# Shaping a Nanobody Against an LprI-like Domain

An aspartate on a loop of the target sits among the side chains of a nanobody, accepting their hydrogen bonds. That target is a lysozyme inhibitor LprI-like N-terminal domain-containing protein from Paracoccaceae.

Target sequence: MMRYPLLALLLLSAPLAAQEASVEPGAVEACFDATARGEGTPDCVGNAASACSSAQEQPDTTFAISQCMMAETNDWDSLLNREYQKTRDAFSDQPGLADALLTAQRAWIAFRDADCTLAYDRYGDGSMRVISAADCRMRHTAQRTFQLRDLQGF

Starting nanobody: EVQLLESGGGEVQPGGSLRLSCAASGFTNRPIVTSWYRQAPGKQREWVSHILPGGNTAYAESVKGRFTISRDNAKNTLYLQMSSLRAEDTAVYYCARLEDKDFHDAVVWGQGTLVTVKP

Here is the predicted structure of the unmutated complex.
């Protein structure tokens, strides 16, 4: 067979592919589904990010830890948007509730951004500030996802 | 300025258990990552486990289900509970702390504690 498969494999040893983080598909959904309505934010938030970081070549780097937290946050954001639409649908036949939900969601976005800016800035200009900000966004996004589901009813 | 001191190493038979401790001197109000590493004779130092500022933990595949990392913030102490020990777990175990140093990572190392699992 050709030399280029071996040479391509050597080129694939470039760490760019190993530096891209993703969480295990379905791990965030499993955390969400295992948590009953009214139970608040569960301890499984952050577990997909921790598993992601353990699979990185250098688990104890600011890059690995923050990228894995951002990857979990993206999955929570997908669930948040899904739960937001379900809550809008649940409110659709009550005058003004969908508008109030939109107003509340916009206020939550503004609060999340400000609160996580505080987390980024609180401890100065050290490299660990990106972990603090990523953790903040992950936990806000997960918490809001559960709050939106709870609004749909028990 | 922060010093890390490991203890709890020793000899153990296969299947046995040990608990390692890492006492840190000094205080910080900054978020930190604390970790265990190990180095077997003739091998490179390898990551074993860490605990993140938020409390989430992670483990190398070779130790999952057998080792448990924990932290006591009041005592400024990191622990590694090791169970179902195997000969390949024989190593010097190091406590480590990812430090915030300007715009890049810096790691503070302990001096290590030897764990020997008899063949």
């Amino acid at each position: 067979m050709m030399r280029y498969p071996l040479l391509a494999l050597l080129l694939l040893s470039a760490p760019l592919a190993a530096q891209e983080a993703s969480v295990e598909p379905g791990a965030v959904e499993a955390c969400f589904d295992a948590t009953a309505r009214g139970e608040g934010t569960p301890d499984c938030v952050g577990n997909a990010a921790s598993a992601c970081s353990s699979a990185q070549e250098q688990p104890d780097t600011t890059f690995a830890i923050s990228q894995c937290m951002m990857a979990e946050t993206n999955d929570w954001d997908s669930l948040l948007n899904r739960e937001y639409q379900k809550t809008r649908d649940a409110f659709s036949d009550q005058p003004g509730l969908a508008d109030a939900l939109l107003t509340a969601q916009r206020a939550w976005i503004a609060f999340r951004d400000a609160d996580c800016t505080l987390a980024y800035d609180r401890y100065g200009d050290g490299s660990m500030r990106v972990i603090s900000a990523a953790d903040c966004r992950m936990r806000h996004t997960a918490q809001r996802t559960f709050q939106l589901r709870d609004l749909q009813g028990f | 300025e922060v010093q890390l001191l490991e203890s709890g190493g020793g000899e153990v038979q296969p299947g046995g258990s040990l608990r390692l401790s890492c006492a840190a001197s000094g205080f910080t109000n900054r978020p930190i990552v604390t970790s265990w590493y190990r180095q077997a004779p003739g091998k490179q130092r390898e990551w074993v486990s860490h605990i993140l500022p938020g409390g989430n933990t992670a483990y190398a595949e070779s130790v999952k289900g057998r080792f448990t990392i924990s932290r006591d913030n009041a005592k400024n102490t990191l622990y590694l509970q090791m169970s179902s020990l195997r000969a390949e777990d024989t190593a010097v175990y190091y406590c480590a702390r990812l430090e915030d140093k300007d715009f890049h990572d810096a790691v503070v190392w302990g001096q290590g504690t030897l764990v020997t699992v008899k063949p």

Every structure here, and every verdict on whether binding rises, falls or holds, is computed rather than measured. Residues are numbered sequentially along each chain, with no antibody numbering scheme.

The aspartate is the target's D60. The site also includes the target's T62 and I65, a stretch from V45 to S54 that faces the binder's CDR2, and another from R122 to M128 that faces CDR1 and CDR3. Each design is made from, and compared with, the best so far, which we call the incumbent.

## CDR3 and the target's loops

Is H50I/D102S/D105H expected to enhance or reduce affinity? It is expected to reduce it sharply. In the starting binder, H50 hydrogen-bonds to the target's D60, D105 bonds to the target's T62 and S127, and D102 has no lasting partner. The new design cannot be placed reliably on the target. Disrupting those polar anchors is a plausible cause, though no single change can be blamed.

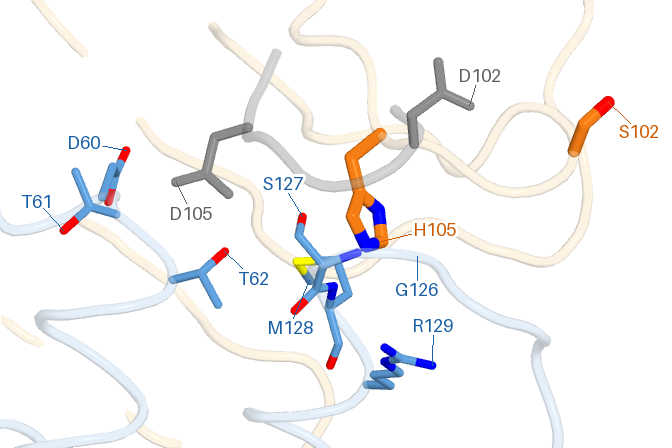
D105H and D102S are laid onto the earlier pose near target T62, S127 and M128, with old side chains gray, new ones orange and target residues blue. Each close-up shows one of several predicted models, with close polar atoms joined by dashes; the text goes by what most predictions agree on, which may be fewer bonds.

What would you expect F103G to do to binding, if anything? The prediction is a large gain, making this the new incumbent. The binder's phenylalanine rests against the target's D125, whereas glycine only grazes D125 and S127. Elsewhere, the binder's P31 and V33 now reach the target's M128. Removing the ring, or freeing the backbone, may let the binder settle better against this loop.

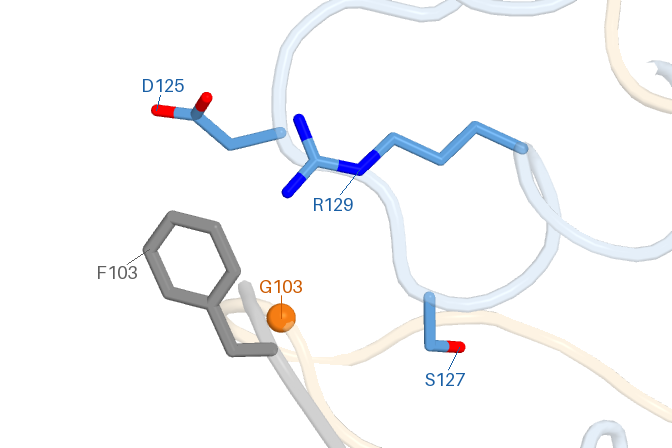
F103G is shown beside target D125, S127 and R129.

How does N29L/D100N compare with the incumbent? Its predicted affinity falls short. The binder's D100 hydrogen-bonds to the backbone and side chain of the target's S127, while asparagine merely lies against that serine. Binder position 29 also loses a faint contact with the target's Y123. A carboxylate is a strong acceptor for backbone NH groups, so D100N is the likelier culprit, although the changes are not separated.

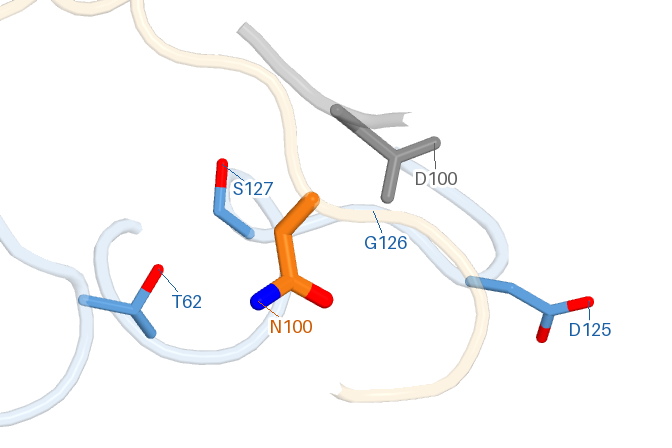
D100N appears with target T62, D125, G126 and S127.

## The CDR1 and CDR2 flanks

True or false: R30S/N56L weakens binding. False; binding is predicted to strengthen, and both changes carry forward. Serine gives up the contact between the binder's R30 and the target's Y123. Leucine stays against the target's G46 but abandons asparagine's hydrogen bonds to V45, N47 and R139. Meanwhile, the binder's I32 meets the target's T62 and M128. Better packing may outweigh the lost bonds, since exposed polar groups can bond to water instead.

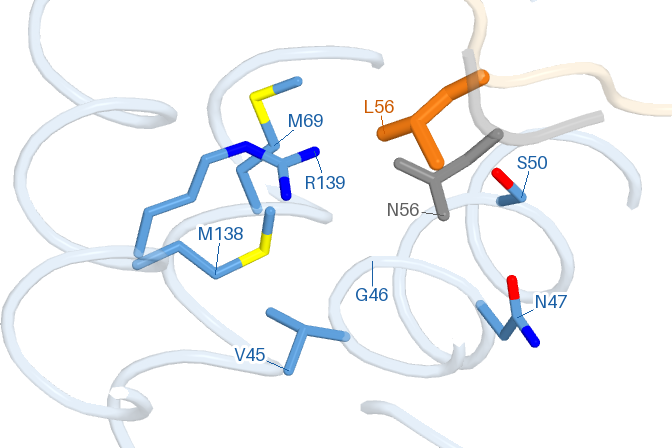
N56L is drawn among target V45, G46, N47 and R139.

If we keep only designs that improve binding, does L56N/H104S qualify? It does not, because computed binding goes down. Asparagine recovers its bonds to the target's V45, N47 and R139, and binder position 104 brushes the target's S127 with either side chain. However, the binder's I32 and H50 part from the target's T62 and I65, respectively. The recovered bonds apparently do not repay what is lost.

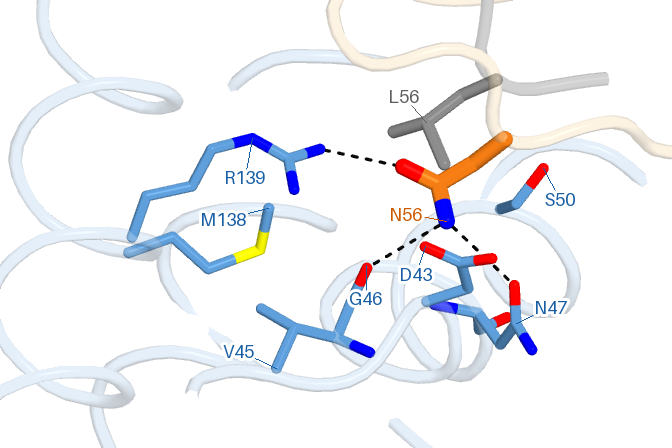
L56N is shown with target V45, G46, N47 and R139.

Does P31E gain or lose affinity relative to the incumbent? It is predicted to lose. This CDR1 proline has no stable contact in the incumbent, and glutamate bonds to the target's Y123 only through backbone, leaving its charge unpaired. The binder also loses I32's contact with target T62, L98's with target T61, and D105's bond to target S127, which may together cost more than the new bond provides.

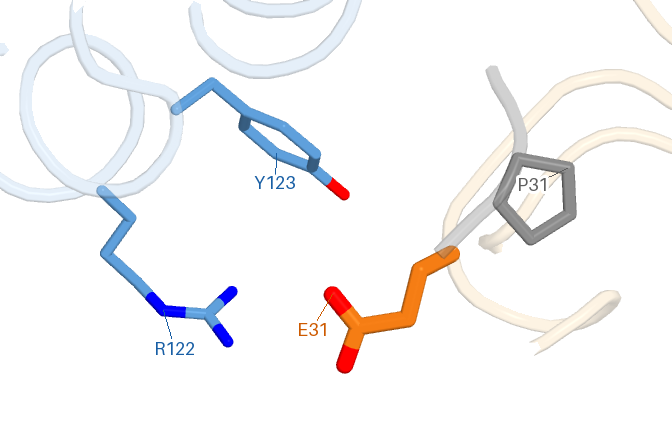
P31E is seen near target R122 and Y123, with the old binder laid onto the new pose.

Should we expect P31E/D102P to enhance affinity or reduce it? Neither: predicted binding is about level, so the incumbent stays. The binder's E31 now forms a salt bridge with the target's R122, and P102 leans on the target's D125, where aspartate had no steady contact. Compared with P31E alone, D102P appears to recover the deficit, perhaps by removing a negative charge near D125 or by stiffening CDR3.

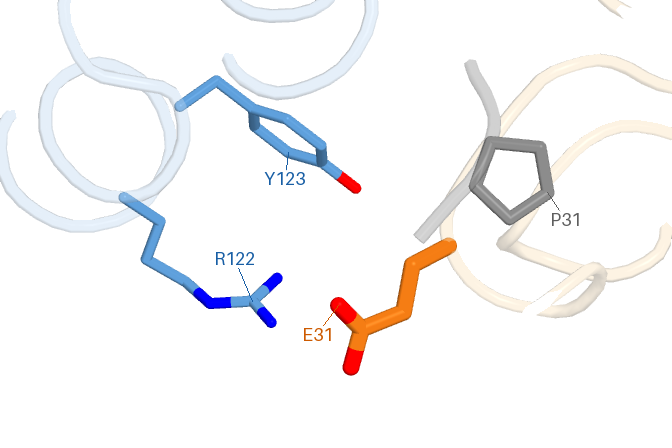
P31E appears beside target R122 and Y123, with the old binder superposed on the new pose.

What might A58T do to the strength of binding? It is expected to weaken it. This CDR2 alanine sits against the target's helical S50. Threonine adds a hydrogen bond there and extends to S53 and S54. The contacts alone do not explain the decline, though a branched side chain may fit awkwardly against the helix.

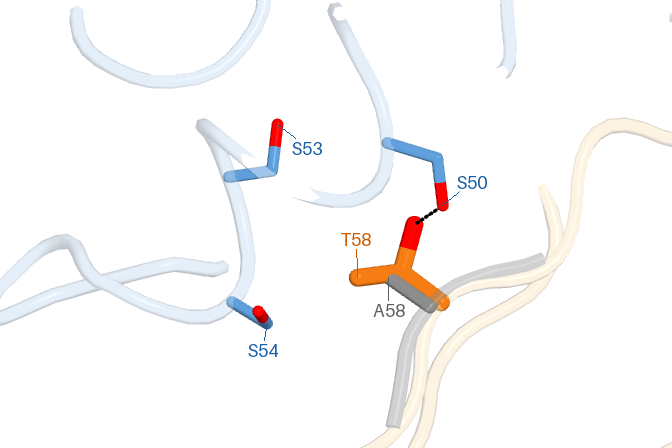
A58T is drawn against target S50, S53 and S54.

## Around the target's S127 and G46

Where does D100F stand against the incumbent? Far below it in predicted affinity. The ring spreads over the target's D125, G126 and S127 but cannot accept aspartate's hydrogen bond from the S127 backbone. The binder's D105 loses its own bond to that serine too. Together with the design containing D100N, this suggests that the loop prefers a compact, charged acceptor.

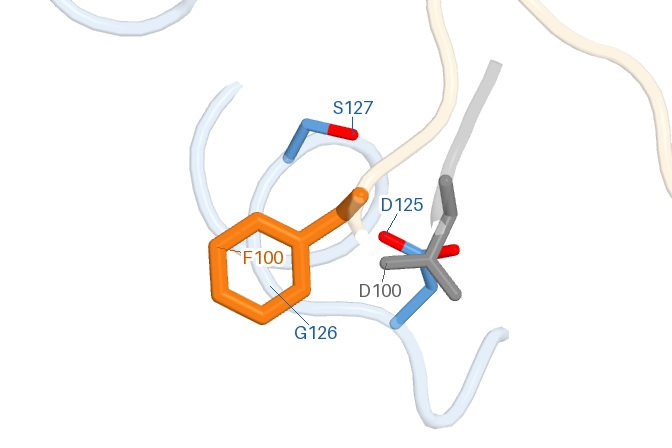
D100F is shown along target D125, G126 and S127.

True or false: L56N/D102P/H104S makes a weaker binder. True, according to the prediction. N56 regains its polar partners, P102 meets the target's D125, and S104 skims the target's S127. As with L56N/H104S, the binder's I32 and H50 lose their packing against the target's T62 and I65. Adding the proline is not enough to rescue that pair of changes.

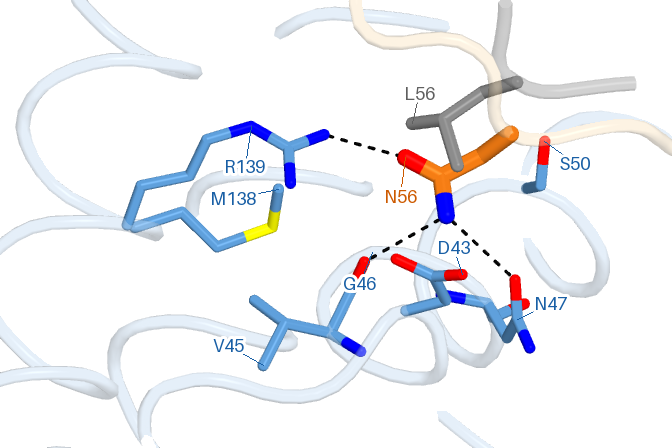
L56N appears among target D43, V45, G46, N47 and R139.

Does N29V/P31E/L56N earn a place by improving binding? No, modelled binding drops. Binder position 29 stays off the target, E31 makes a backbone bond to the target's Y123 without a salt bridge, and N56 adds bonds to the target's V45 and R139. The binder's I32 again leaves target T62 and its D105 releases target S127, losses that may outweigh the additions.

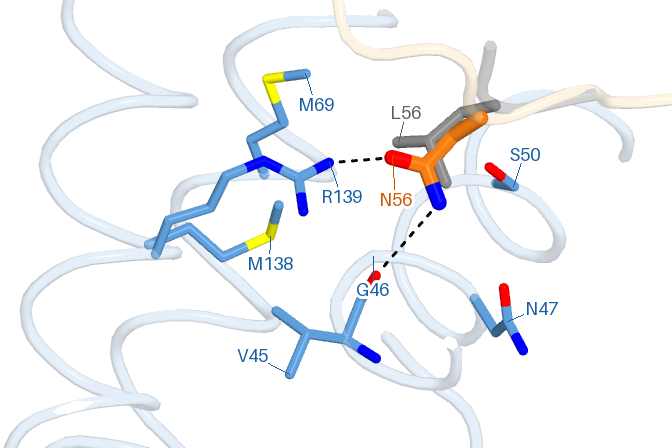
L56N is drawn with target V45, G46, M69 and R139.

Does P31E/L56N lose or gain affinity? It is predicted to lose a great deal. E31 only brushes the target's Y123 and M128, while N56 makes its familiar bonds. The binder's I32 and L98 lose contact with the target's T62 and T61, respectively. The drop exceeds that of P31E alone, which argues for leucine at 56 in this setting. The contacts do not clearly show why including N29V softens the loss.

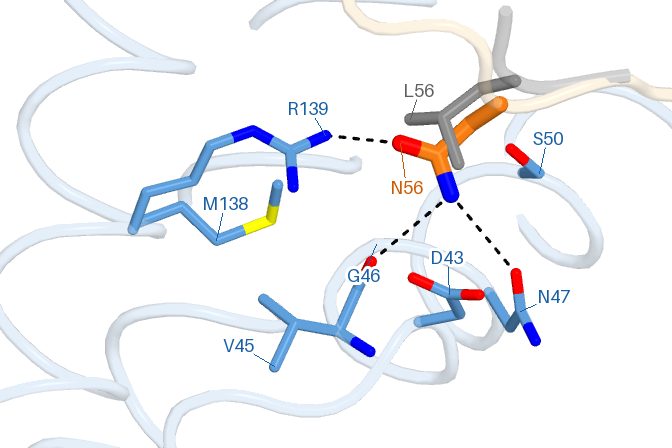
L56N is seen beside target V45, G46, N47 and R139.

## Between the rim and the target's D60

Is S30D/T34V/H104A likely to enhance affinity or reduce it? The predicted effect is a reduction. Binder positions 30 and 34 have no persistent target contact before or after, and alanine removes only H104's light touch on the target's S127. So small a difference at the interface leaves the result unexplained.

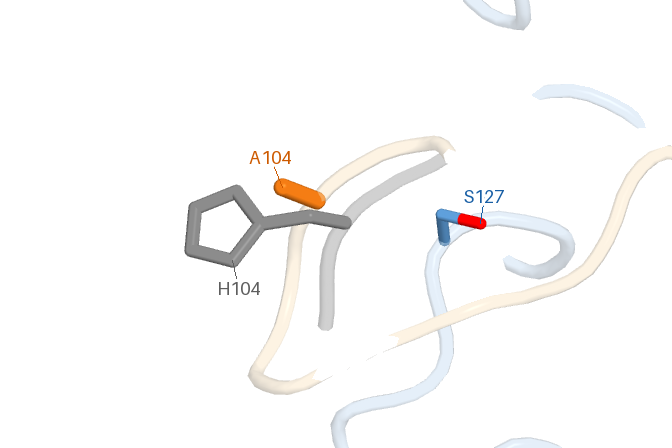
H104A is shown near target S127.

What do you expect from G103N? Weaker binding is the prediction. Glycine lightly touches the target's D125 and S127, and asparagine is similarly distant from D125 and G126. Nearby, though, the binder's D105 loses its hydrogen bonds to the target's T62. Since phenylalanine also ranks below glycine, this position may need glycine's small size or backbone freedom to position the rest of CDR3.

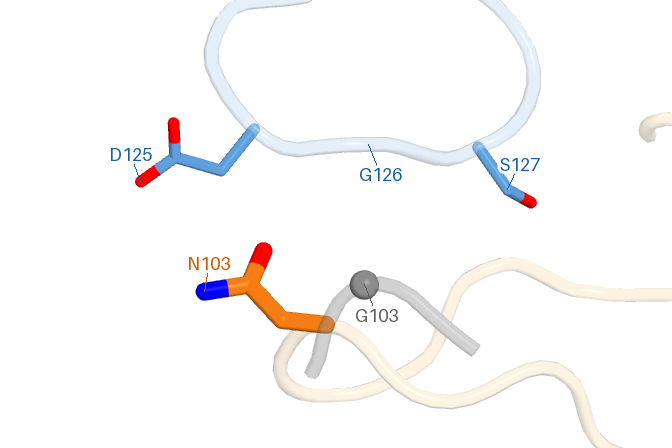
G103N appears with target D125, G126 and S127.

How does S35R measure up to the incumbent? It falls far short in computed affinity. The binder's small S35 hydrogen-bonds to the target's D60, and with arginine no dependable bound arrangement emerges. Opposite charges attract, but the binder's Y37, W47 and H50 already surround that aspartate, so there is probably no room for a long side chain here.

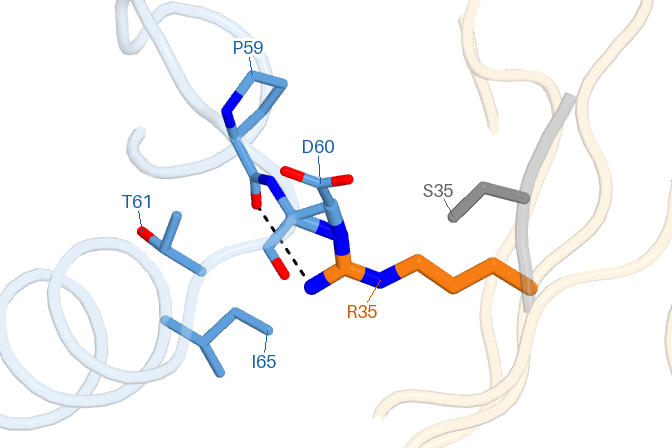
S35R is laid onto the site formed by target P59, D60, T61 and I65.

True or false: P31E/D102P/V107K weakens the binder. False; it is predicted to bind more strongly and becomes the incumbent. None of these positions previously held a steady contact. Now E31 pairs with the target's R122, P102 rests on the target's D125, and K107 forms a salt bridge with the target's D60 while also bonding to its backbone.

Because P31E/D102P alone only ties, the gain points to V107K in this combination. Lysine seems to reach D60 from a CDR3 position with space for it, although the binder's W47 trades its hydrogen bond to that aspartate for packing.

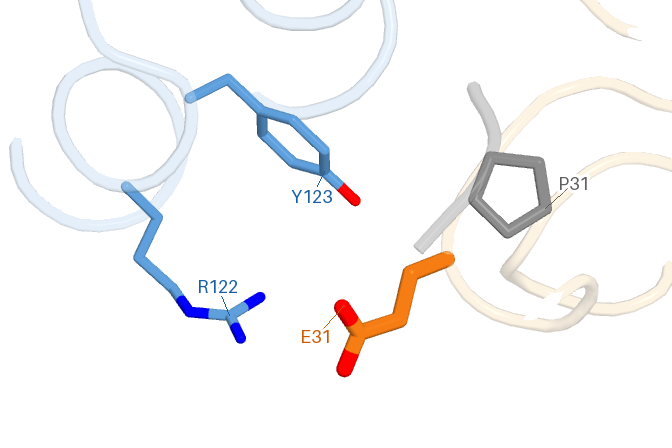
P31E is drawn near target R122 and Y123, with the old binder laid onto the new pose.

## CDR2 and the target's R139

If only improvements count, does G54S qualify? It does not, as predicted binding is flat. The binder's glycine scarcely reaches the target's R139, whereas serine hydrogen-bonds to it. That bond may be worth little more than the bonds to water it replaces.

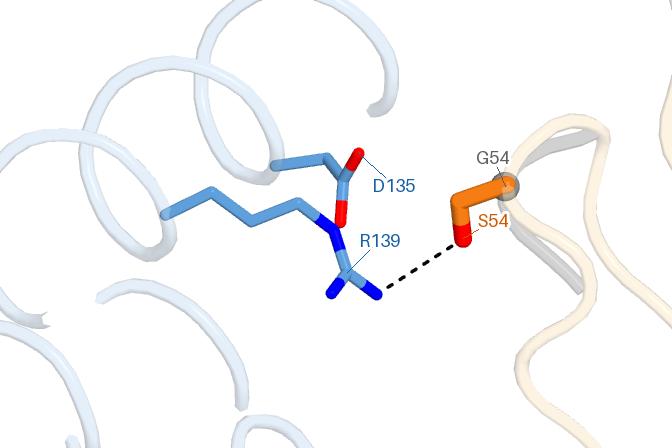
G54S is shown with target D135 and R139.

Does G54S/L56N/L98M gain or lose affinity? Neither is predicted, and the incumbent stays. S54 bonds to the target's R139, and N56 restores bonds to the target's V45, N47 and R139. In CDR3, M98 keeps leucine's contacts with the target's T62 and M128 and extends to I131. Earlier designs containing L56N all rank lower, so the added packing may offset a cost, or asparagine may matter less in this background.

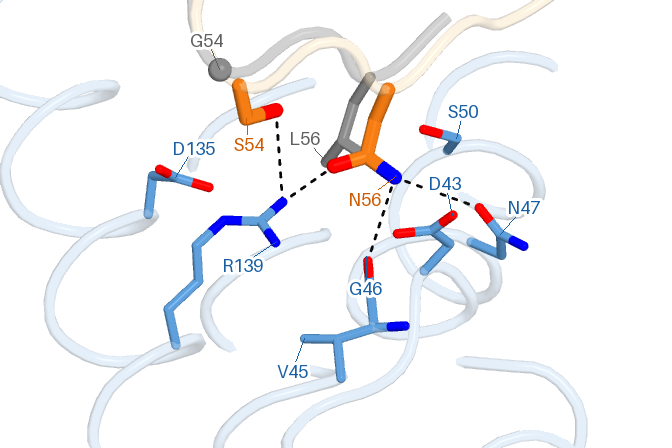
L56N and G54S appear among target V45, G46, N47, D135 and R139.

## The whole interface

The best design overall carries R30S/P31E/N56L/D102P/F103G/V107K. It has a confidently modelled interface and is predicted to bind far better than the start.

Its sequence is: EVQLLESGGGEVQPGGSLRLSCAASGFTNSEIVTSWYRQAPGKQREWVSHILPGGLTAYAESVKGRFTISRDNAKNTLYLQMSSLRAEDTAVYYCARLEDKPGHDAKVWGQGTLVTVKP

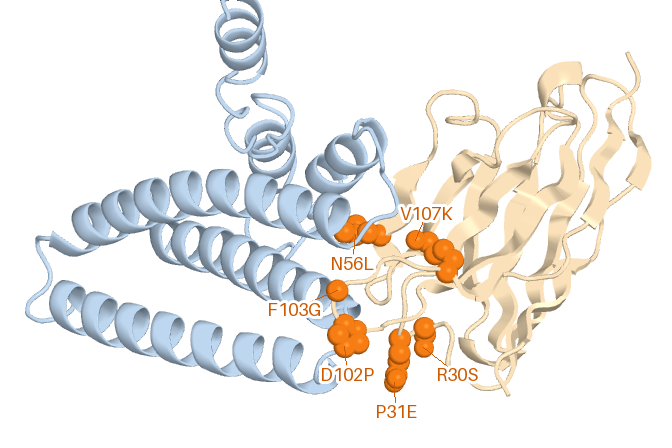
The whole final complex shows the target in pale blue and the binder in pale orange, with side chains that differ from the start as orange spheres.

What, then, does this target want from a binder? The predictions favor surrounding the target's D60 with hydrogen-bond donors at binder positions 35, 37 and 50, an aromatic wall at 47, and a lysine reaching in from 107. They favor aspartates at binder positions 100 and 105, which engage the target's S127–M128 backbone and T62, respectively. In the preferred design, the binder's nonpolar I32, V33, L52, P53 and L98 cover the target's I65 and M128.

Around that core, the predictions favor a binder with glycine at 103, alanine at 58 and, in most settings, leucine at 56. Glutamate at 31 is accommodated when proline accompanies it at 102. They disfavor a long side chain at 35, an aromatic ring at 100 or 103, and replacing H50 and D105 together. They also give little reason to chase extra hydrogen bonds along CDR2, especially at the expense of packing against the target's T62 and I65.